The surface that this binder covers on the probable Fe(2+)-trafficking protein of Stenotrophomonas maltophilia has three parts: a loop rich in aromatic residues and prolines, a largely nonpolar helix face, and a second loop and helix that each present an arginine. The binder is a minibinder of 74 residues in three helices.

Target sequence: MSRTVFCQYEQRDAEGLDFVPYPGELGQRIFNNIGKQAWAAWLAHQTMLINENRLSPRTPEHRAFLEGELVKFLFEKDAEKPAGFTPEA

Starting binder sequence: SLKKLIKIYVKRFFKFVDEIKKSDDIEKIDEYYEEAIENIFGAYELAPPKEKVKYLDRYYRLDALYYIKIKKNQ

Structure prediction before any mutation:
Amino acid sequence: MSRTVFCQYEQRDAEGLDFVPYPGELGQRIFNNIGKQAWAAWLAHQTMLINENRLSPRTPEHRAFLEGELVKFLFEKDAEKPAGFTPEA
Amino acid sequence: SLKKLIKIYVKRFFKFVDEIKKSDDIEKIDEYYEEAIENIFGAYELAPPKEKVKYLDRYYRLDALYYIKIKKNQ
């Protein structure tokens, strides 16, 4: 059975994930607010970050960096945010 | 081959994920979680750079499952 979420990244209703994709409260936030296609786009972006920065996800500092980038990509992408958040962009 | 080894790691990983899903015993869940971790990072370490992220994604999904299972049994 598929579920529908209002995807914060796409700013429209989209097919949601069938699983919680990330631990903790952030995982719930993603599950409730990010569509399947937006999550796939993040995974592609994460691949580029890991390769370009030669990251090791076993390293806590690198996981913290990736988590920060995750939040920026899915929830804080300036070009796609409502004007009220981005000051007179 | 590396692809064959990776497939073995992935198969074992999903076996242990299934065992976590079935179990309500915290000690068994912890044991299966440790086995699943070993296998998914085994695949991660052997994978080509372009493919590593999907195994990291699987690790995060395992952690999300584990968190939920442990939280419900505490």

At the start, the binder's third helix lies across the target's aromatic loop (Phe19 to Gly24) and helix face (Leu43, Gln46, Thr47), while its second helix meets target Pro57 and Arg58. Every structure and binding effect described here is computed, and none is measured. Mutations are always in the binder, and target residues are identified as such.

What happens when Glu38→Asp, Pro49→Asn, Asp63→Asn and Ala64→Ser are made together? The set is predicted to be advantageous and becomes the best design so far. Asp38 forms a salt bridge with target Arg58, where Glu38 had no stable contact. Ser64 trades alanine's contact with target Tyr22 for one with Phe19 and hydrogen bonds to the target's Val20 backbone, a natural use for a small hydroxyl beside a loop. Position 63 leaves target Pro23, and position 49 stays marginal. The whole binder also shifts, so no single mutation can take the credit.

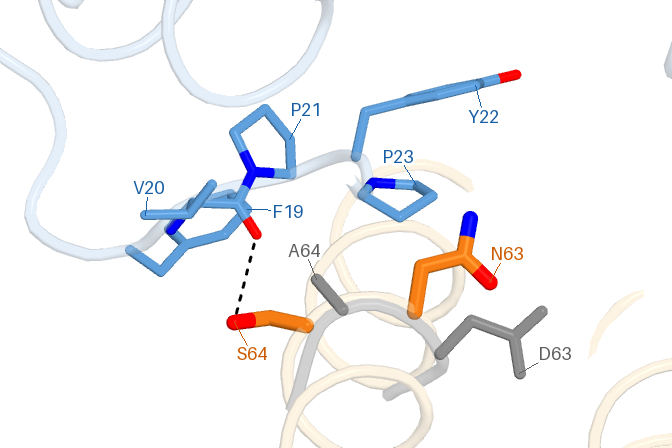
Ala64→Ser and Asp63→Asn beside target Phe19 to Pro23, with old side chains in gray, new ones in orange and target residues in blue. These views use one predicted model apiece and draw its polar contacts as dashes; the text follows the consensus of the predictions, so the two can differ.

How does this design respond to Val53→Ile? The prediction is that the mutation is damaging, so valine stays. Isoleucine keeps the contact with target Leu43 and adds Ala44, but elsewhere some contacts form and others break, including that of binder Tyr44 with target Pro57. The extra carbon may alter how the helix sits in this design, though the local contacts do not explain the loss.

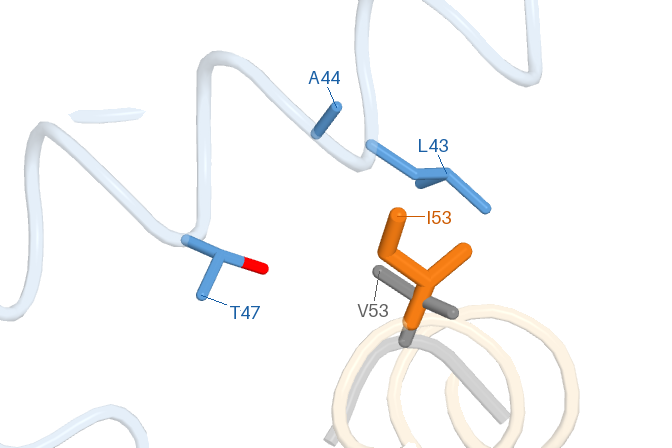
Val53→Ile with target Leu43, Ala44 and Thr47.

What does Ile40→Val do in the second helix? It is predicted to be slightly advantageous and is carried forward. Neither side chain has a lasting contact with the target. Nearby, binder Phe41 settles against target Arg58 and binder Asp38 gains a backbone hydrogen bond with that arginine, so the benefit may be indirect.

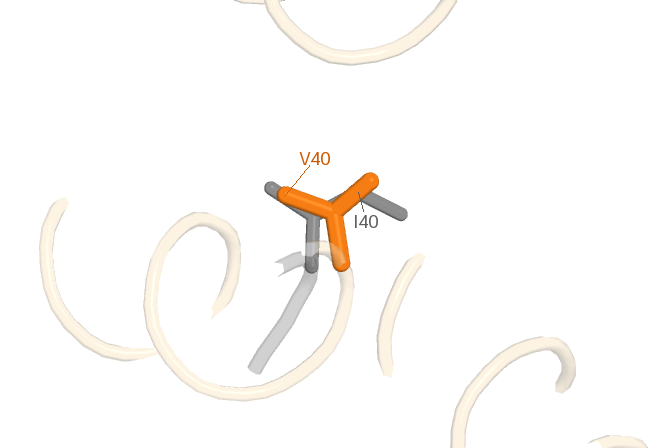
Ile40→Val, with no target residue close enough to draw.

Does Glu51→Asp make a difference? The shorter acid comes out as advantageous in the prediction and joins the best design so far. Position 51 engages the target neither before nor after. A hydrogen bond appears between binder Tyr60 and target Tyr22, but how it relates to the mutation is unclear.

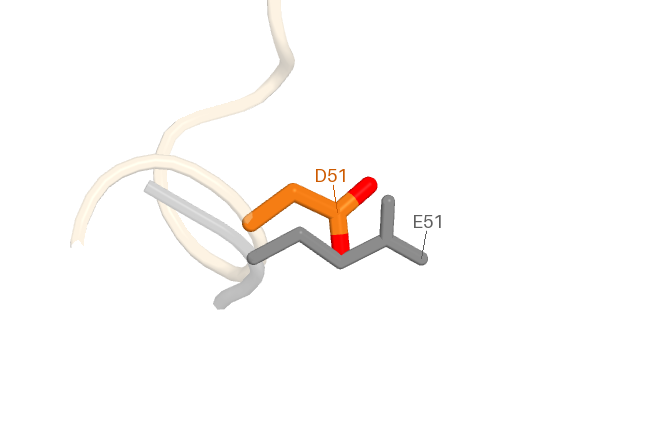
Glu51→Asp, with no target residue in drawing range.

What follows from combining Tyr44→Phe, Val53→Ile, Asp57→Ser and Ser64→Ala? This trial is predicted to be severely damaging, and nothing is kept. Tyr44 rests against target Thr47, Ile50 and Pro57, whereas phenylalanine holds only Ile50. Ala64 lacks the hydroxyl that bonded to the target's Val20 backbone. Contacts at positions 53 and 57 change little. The two lost hydroxyls are plausible causes, but isoleucine at 53 was already unfavorable alone, and the blame cannot be divided.

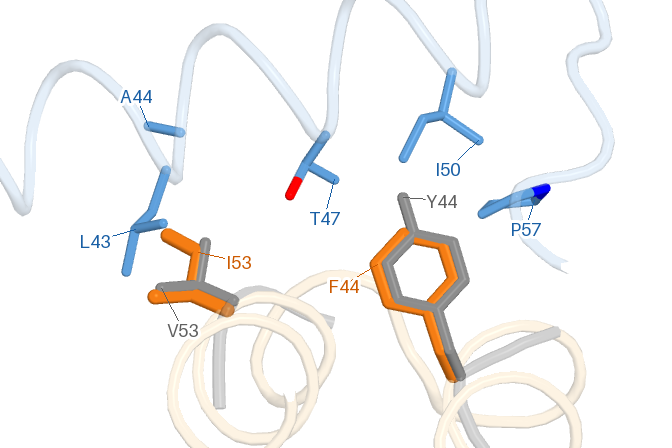
Val53→Ile and Tyr44→Phe among target Leu43, Ala44, Thr47, Ile50 and Pro57.

And if Tyr44→Phe comes with Lys4→Leu, Glu31→Lys and Asp57→Lys? A strongly damaging effect is predicted, leaving the best design so far unchanged. Positions 4 and 31 make no steady contact, and Lys57 lies against target Leu43, which aspartate only grazed. Phe44 again loses target Pro57, and binder Phe41 again leaves target Arg58. The repetition casts suspicion on Tyr44→Phe without isolating it.

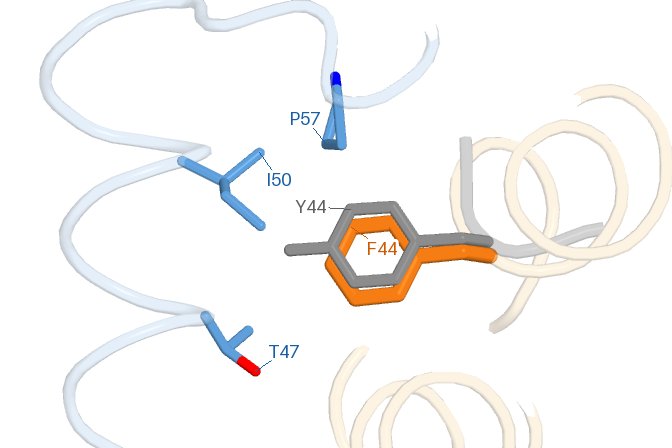
Tyr44→Phe with target Thr47, Ile50 and Pro57.

How does Lys52→Leu fare alone? It is predicted to be tolerated, with essentially no change, and is not adopted. Leucine sits against target Thr47, which lysine only brushed, but binder Val53 loses target Ala44 and binder Tyr60 loses its hydrogen bond to target Tyr22. Gains and losses may simply cancel.

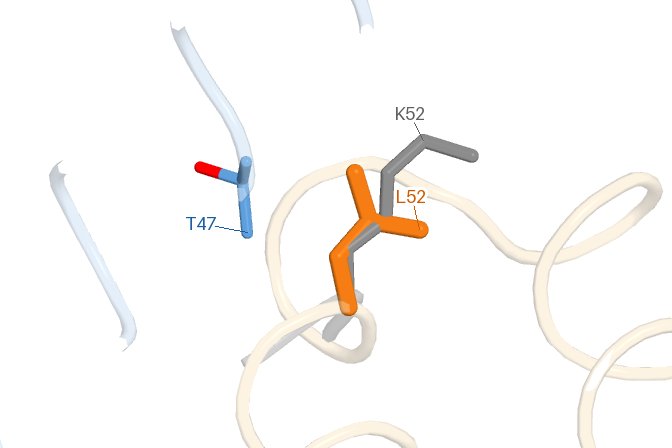
Lys52→Leu next to target Thr47.

What is the effect of an aromatic ring introduced by Val53→Phe? Computation marks it as damaging, and valine is retained. Valine fits against target Leu43 and Ala44, while the larger phenylalanine only skims Leu43. The salt bridge from binder Glu45 to target Arg58 also goes. The ring probably cannot be seated where the two helices approach closely.

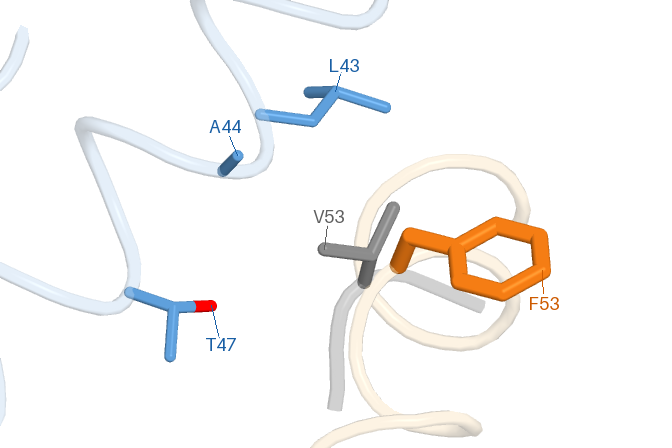
Val53→Phe facing target Leu43, Ala44 and Thr47.

What comes of exchanging one ring for another with Tyr60→His? The exchange is predicted to be severely damaging and is dropped. Tyr60 nestles among target Phe19, Pro21, Tyr22, Trp39, Leu43 and Gln46, hydrogen bonding to Tyr22 and Gln46. Histidine keeps only the packing with target Tyr22 and Trp39 and the bond to Gln46. The smaller, more polar ring seems unable to fill this pocket between loop and helix.

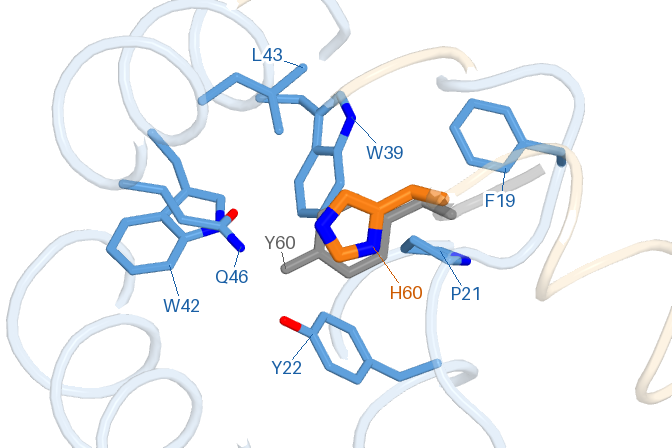
Tyr60→His amid target Phe19, Pro21, Tyr22, Trp39, Trp42, Leu43 and Gln46.

How do Lys52→Leu, Val53→Ile and Asp57→Lys behave as a group? Together they are predicted to be advantageous, and all three enter the best design so far. Leu52 and Lys57 turn glancing contacts into packing on target Thr47 and Leu43 respectively, while Ile53 keeps target Leu43 and gives up Ala44. Elsewhere, binder Glu34 gains a salt bridge with target Arg63, Glu45 bonds to target Ser56, and Tyr60 swaps its bond to target Tyr22 for one to Trp42. More hydrocarbon plausibly suits this helix face. Each mutation has appeared in a neutral or damaging trial, so a mutation's value appears to depend on its company.

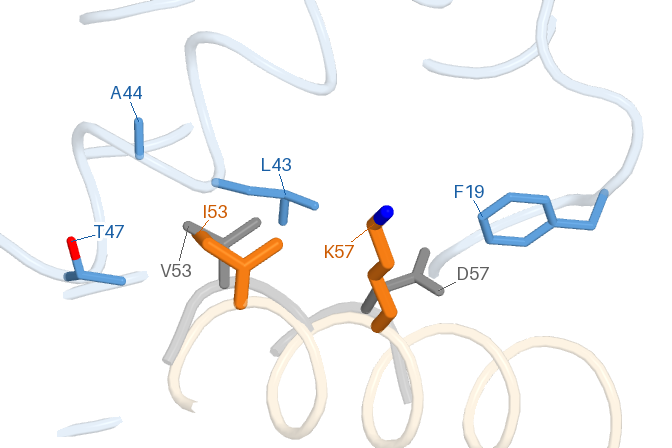
Val53→Ile and Asp57→Lys with target Phe19, Leu43, Ala44 and Thr47.

What if the new lysine is then replaced, with Lys57→Leu? The predicted result is heavily damaging, so lysine stays. Leucine contacts target Phe19 instead of Leu43, and the newly gained links to target Arg63 and Ser56 vanish. A branched side chain here may tilt the binder in a way that slender, flexible lysine does not.

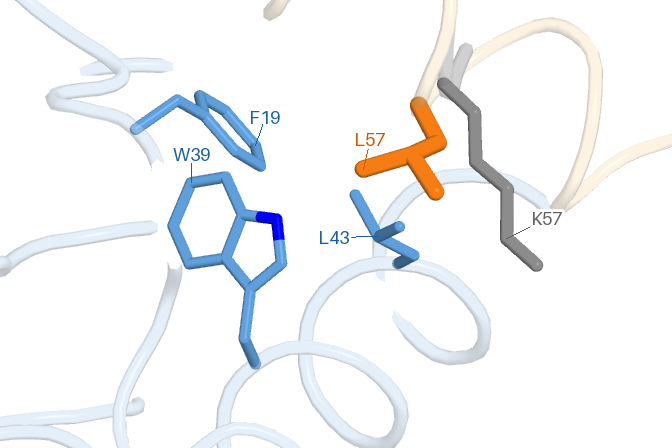
Lys57→Leu near target Phe19, Trp39 and Leu43.

Where does the pair Glu45→Asp and Ser64→Ala lead? It is predicted to be strongly damaging and is discarded. Glu45 hydrogen bonds to target Ser56 and forms a salt bridge with Arg58, while aspartate, one carbon shorter, hardly reaches either. Ala64 loosens the contact with target Phe19. Having the same charge seems insufficient without the reach, although either mutation could account for the outcome.

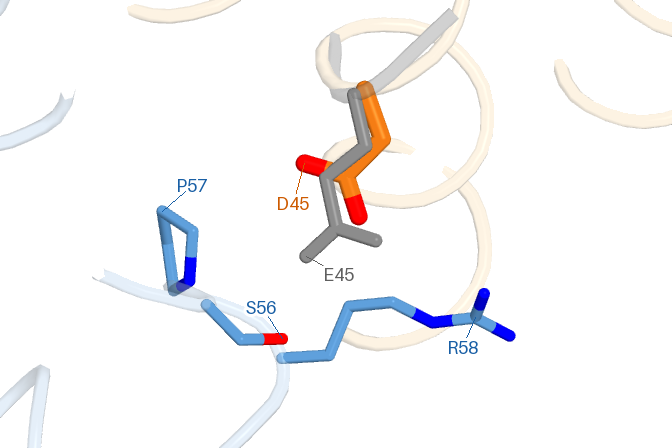
Glu45→Asp beside target Ser56, Pro57 and Arg58.

Does length matter for the neighboring acid, in Asp38→Glu? This reversal is predicted to be tolerated, leaving the design about level, and Asp38 remains. Both acids form a salt bridge with target Arg58, with glutamate packing against it in place of aspartate's backbone hydrogen bond. Either length appears to serve at this stage.

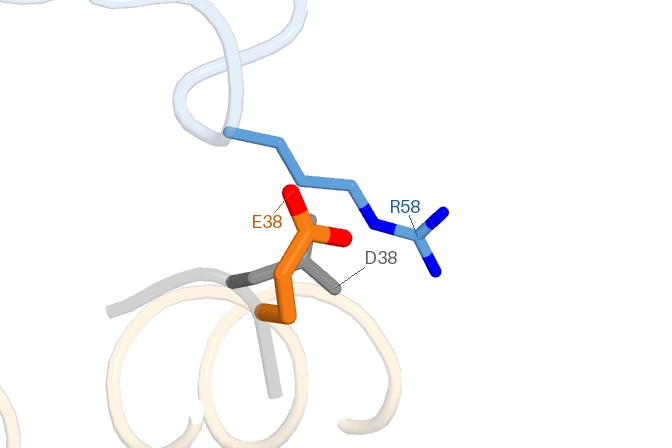
Asp38→Glu with target Arg58.

What do Leu2→Lys and Lys71→Leu do near the ends of the binder? A slightly advantageous effect is predicted, and both are kept. Neither position holds a contact with the target before or after, so the interface offers no explanation.

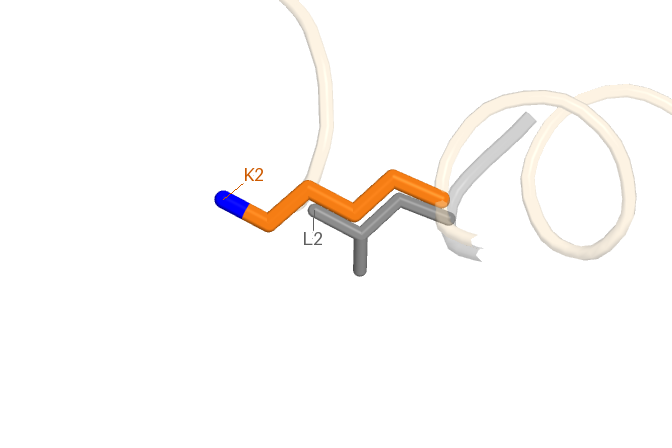
Leu2→Lys, with no target residue near enough to show.

How does Asn49→Gln affect the design? Glutamine is predicted to be advantageous and is carried forward. Neither amide touches the target consistently, and no contact changes elsewhere, which leaves this gain unexplained too.

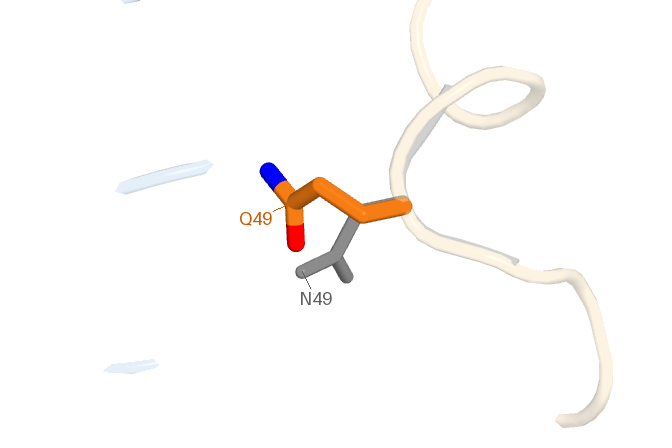
Asn49→Gln, with no target residue close enough to appear.

What happens with an aliphatic side chain in Tyr60→Ile? It is severely damaging in the prediction, and tyrosine is retained. Tyrosine fills its pocket and bonds to target Trp42 and Gln46, whereas with isoleucine the binder cannot be placed reliably on the target at all. Taken with the histidine result, this suggests that the pocket needs a large ring, probably with its hydroxyl.

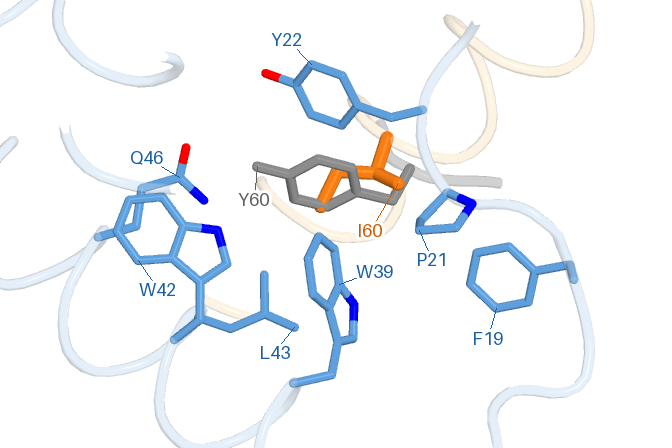
Tyr60→Ile with target Phe19, Pro21, Tyr22, Trp39, Trp42, Leu43 and Gln46.

What is the result of Asp38→Glu, Lys57→Ser and Ser64→Ala together? The combination is predicted to be strongly damaging and is set aside. Glu38 keeps the salt bridge with target Arg58, but Ser57 scarcely reaches target Leu43, and Ala64 loses the hydrogen bond to the target's Val20 backbone. Since Asp38→Glu was tolerated alone, the other two are the likelier causes.

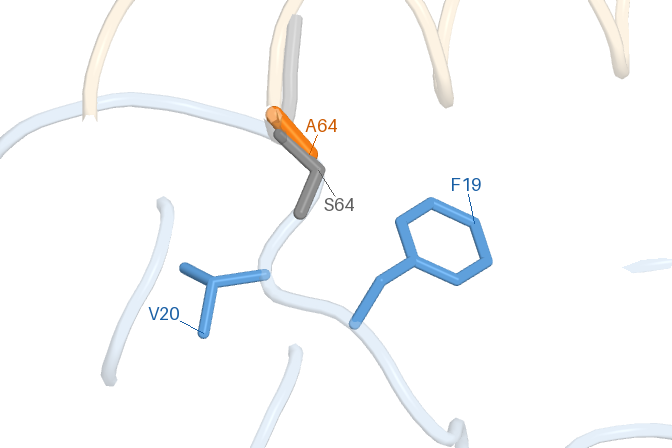
Ser64→Ala beside target Phe19 and Val20.

The best design overall is therefore the one completed by Asn49→Gln. It is predicted to be far better than the start, with a confidently modelled interface. Relative to the start, it carries Leu2→Lys, Glu38→Asp, Ile40→Val, Pro49→Gln, Glu51→Asp, Lys52→Leu, Val53→Ile, Asp57→Lys, Asp63→Asn, Ala64→Ser and Lys71→Leu.

Final binder sequence: SKKKLIKIYVKRFFKFVDEIKKSDDIEKIDEYYEEAIDNVFGAYELAPQKDLIKYLKRYYRLNSLYYIKILKNQ

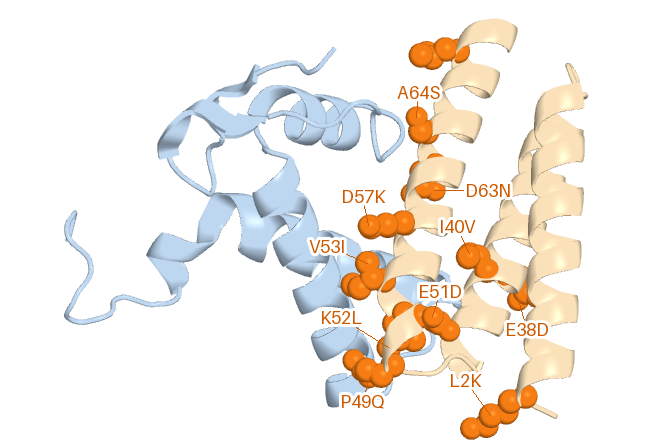
The whole final complex, with the target in pale blue, the binder in pale orange and side chains that differ from the start as orange spheres.

Against this target, the predictions most clearly favor tyrosine at binder position 60, filling the pocket between the aromatic loop and the helix. Along that loop they favor small polar side chains that bond to the backbone, Ser64 to target Val20 and, less certainly, Asn63 to target Pro21. Binder Arg61, Tyr66 and Tyr67 cover the rest of the loop, though no trial varies them.

Around the target's arginines, the predictions favor acids within reach: either Asp or Glu at 38 and Glu at 45 for target Arg58, with Glu34 meeting target Arg63. On the helix face they favor Tyr44 and the combination of Leu52, Ile53 and Lys57. Gln49, Asp51 and, slightly, Val40 are also favored without steady contacts of their own.

The predictions argue against histidine or isoleucine at 60, leucine at 57, phenylalanine at 53, and isoleucine at 53 introduced alone. They also disfavor every design with Tyr44→Phe, Glu45→Asp, Ser64→Ala or serine at 57, although those mutations are seen only alongside others.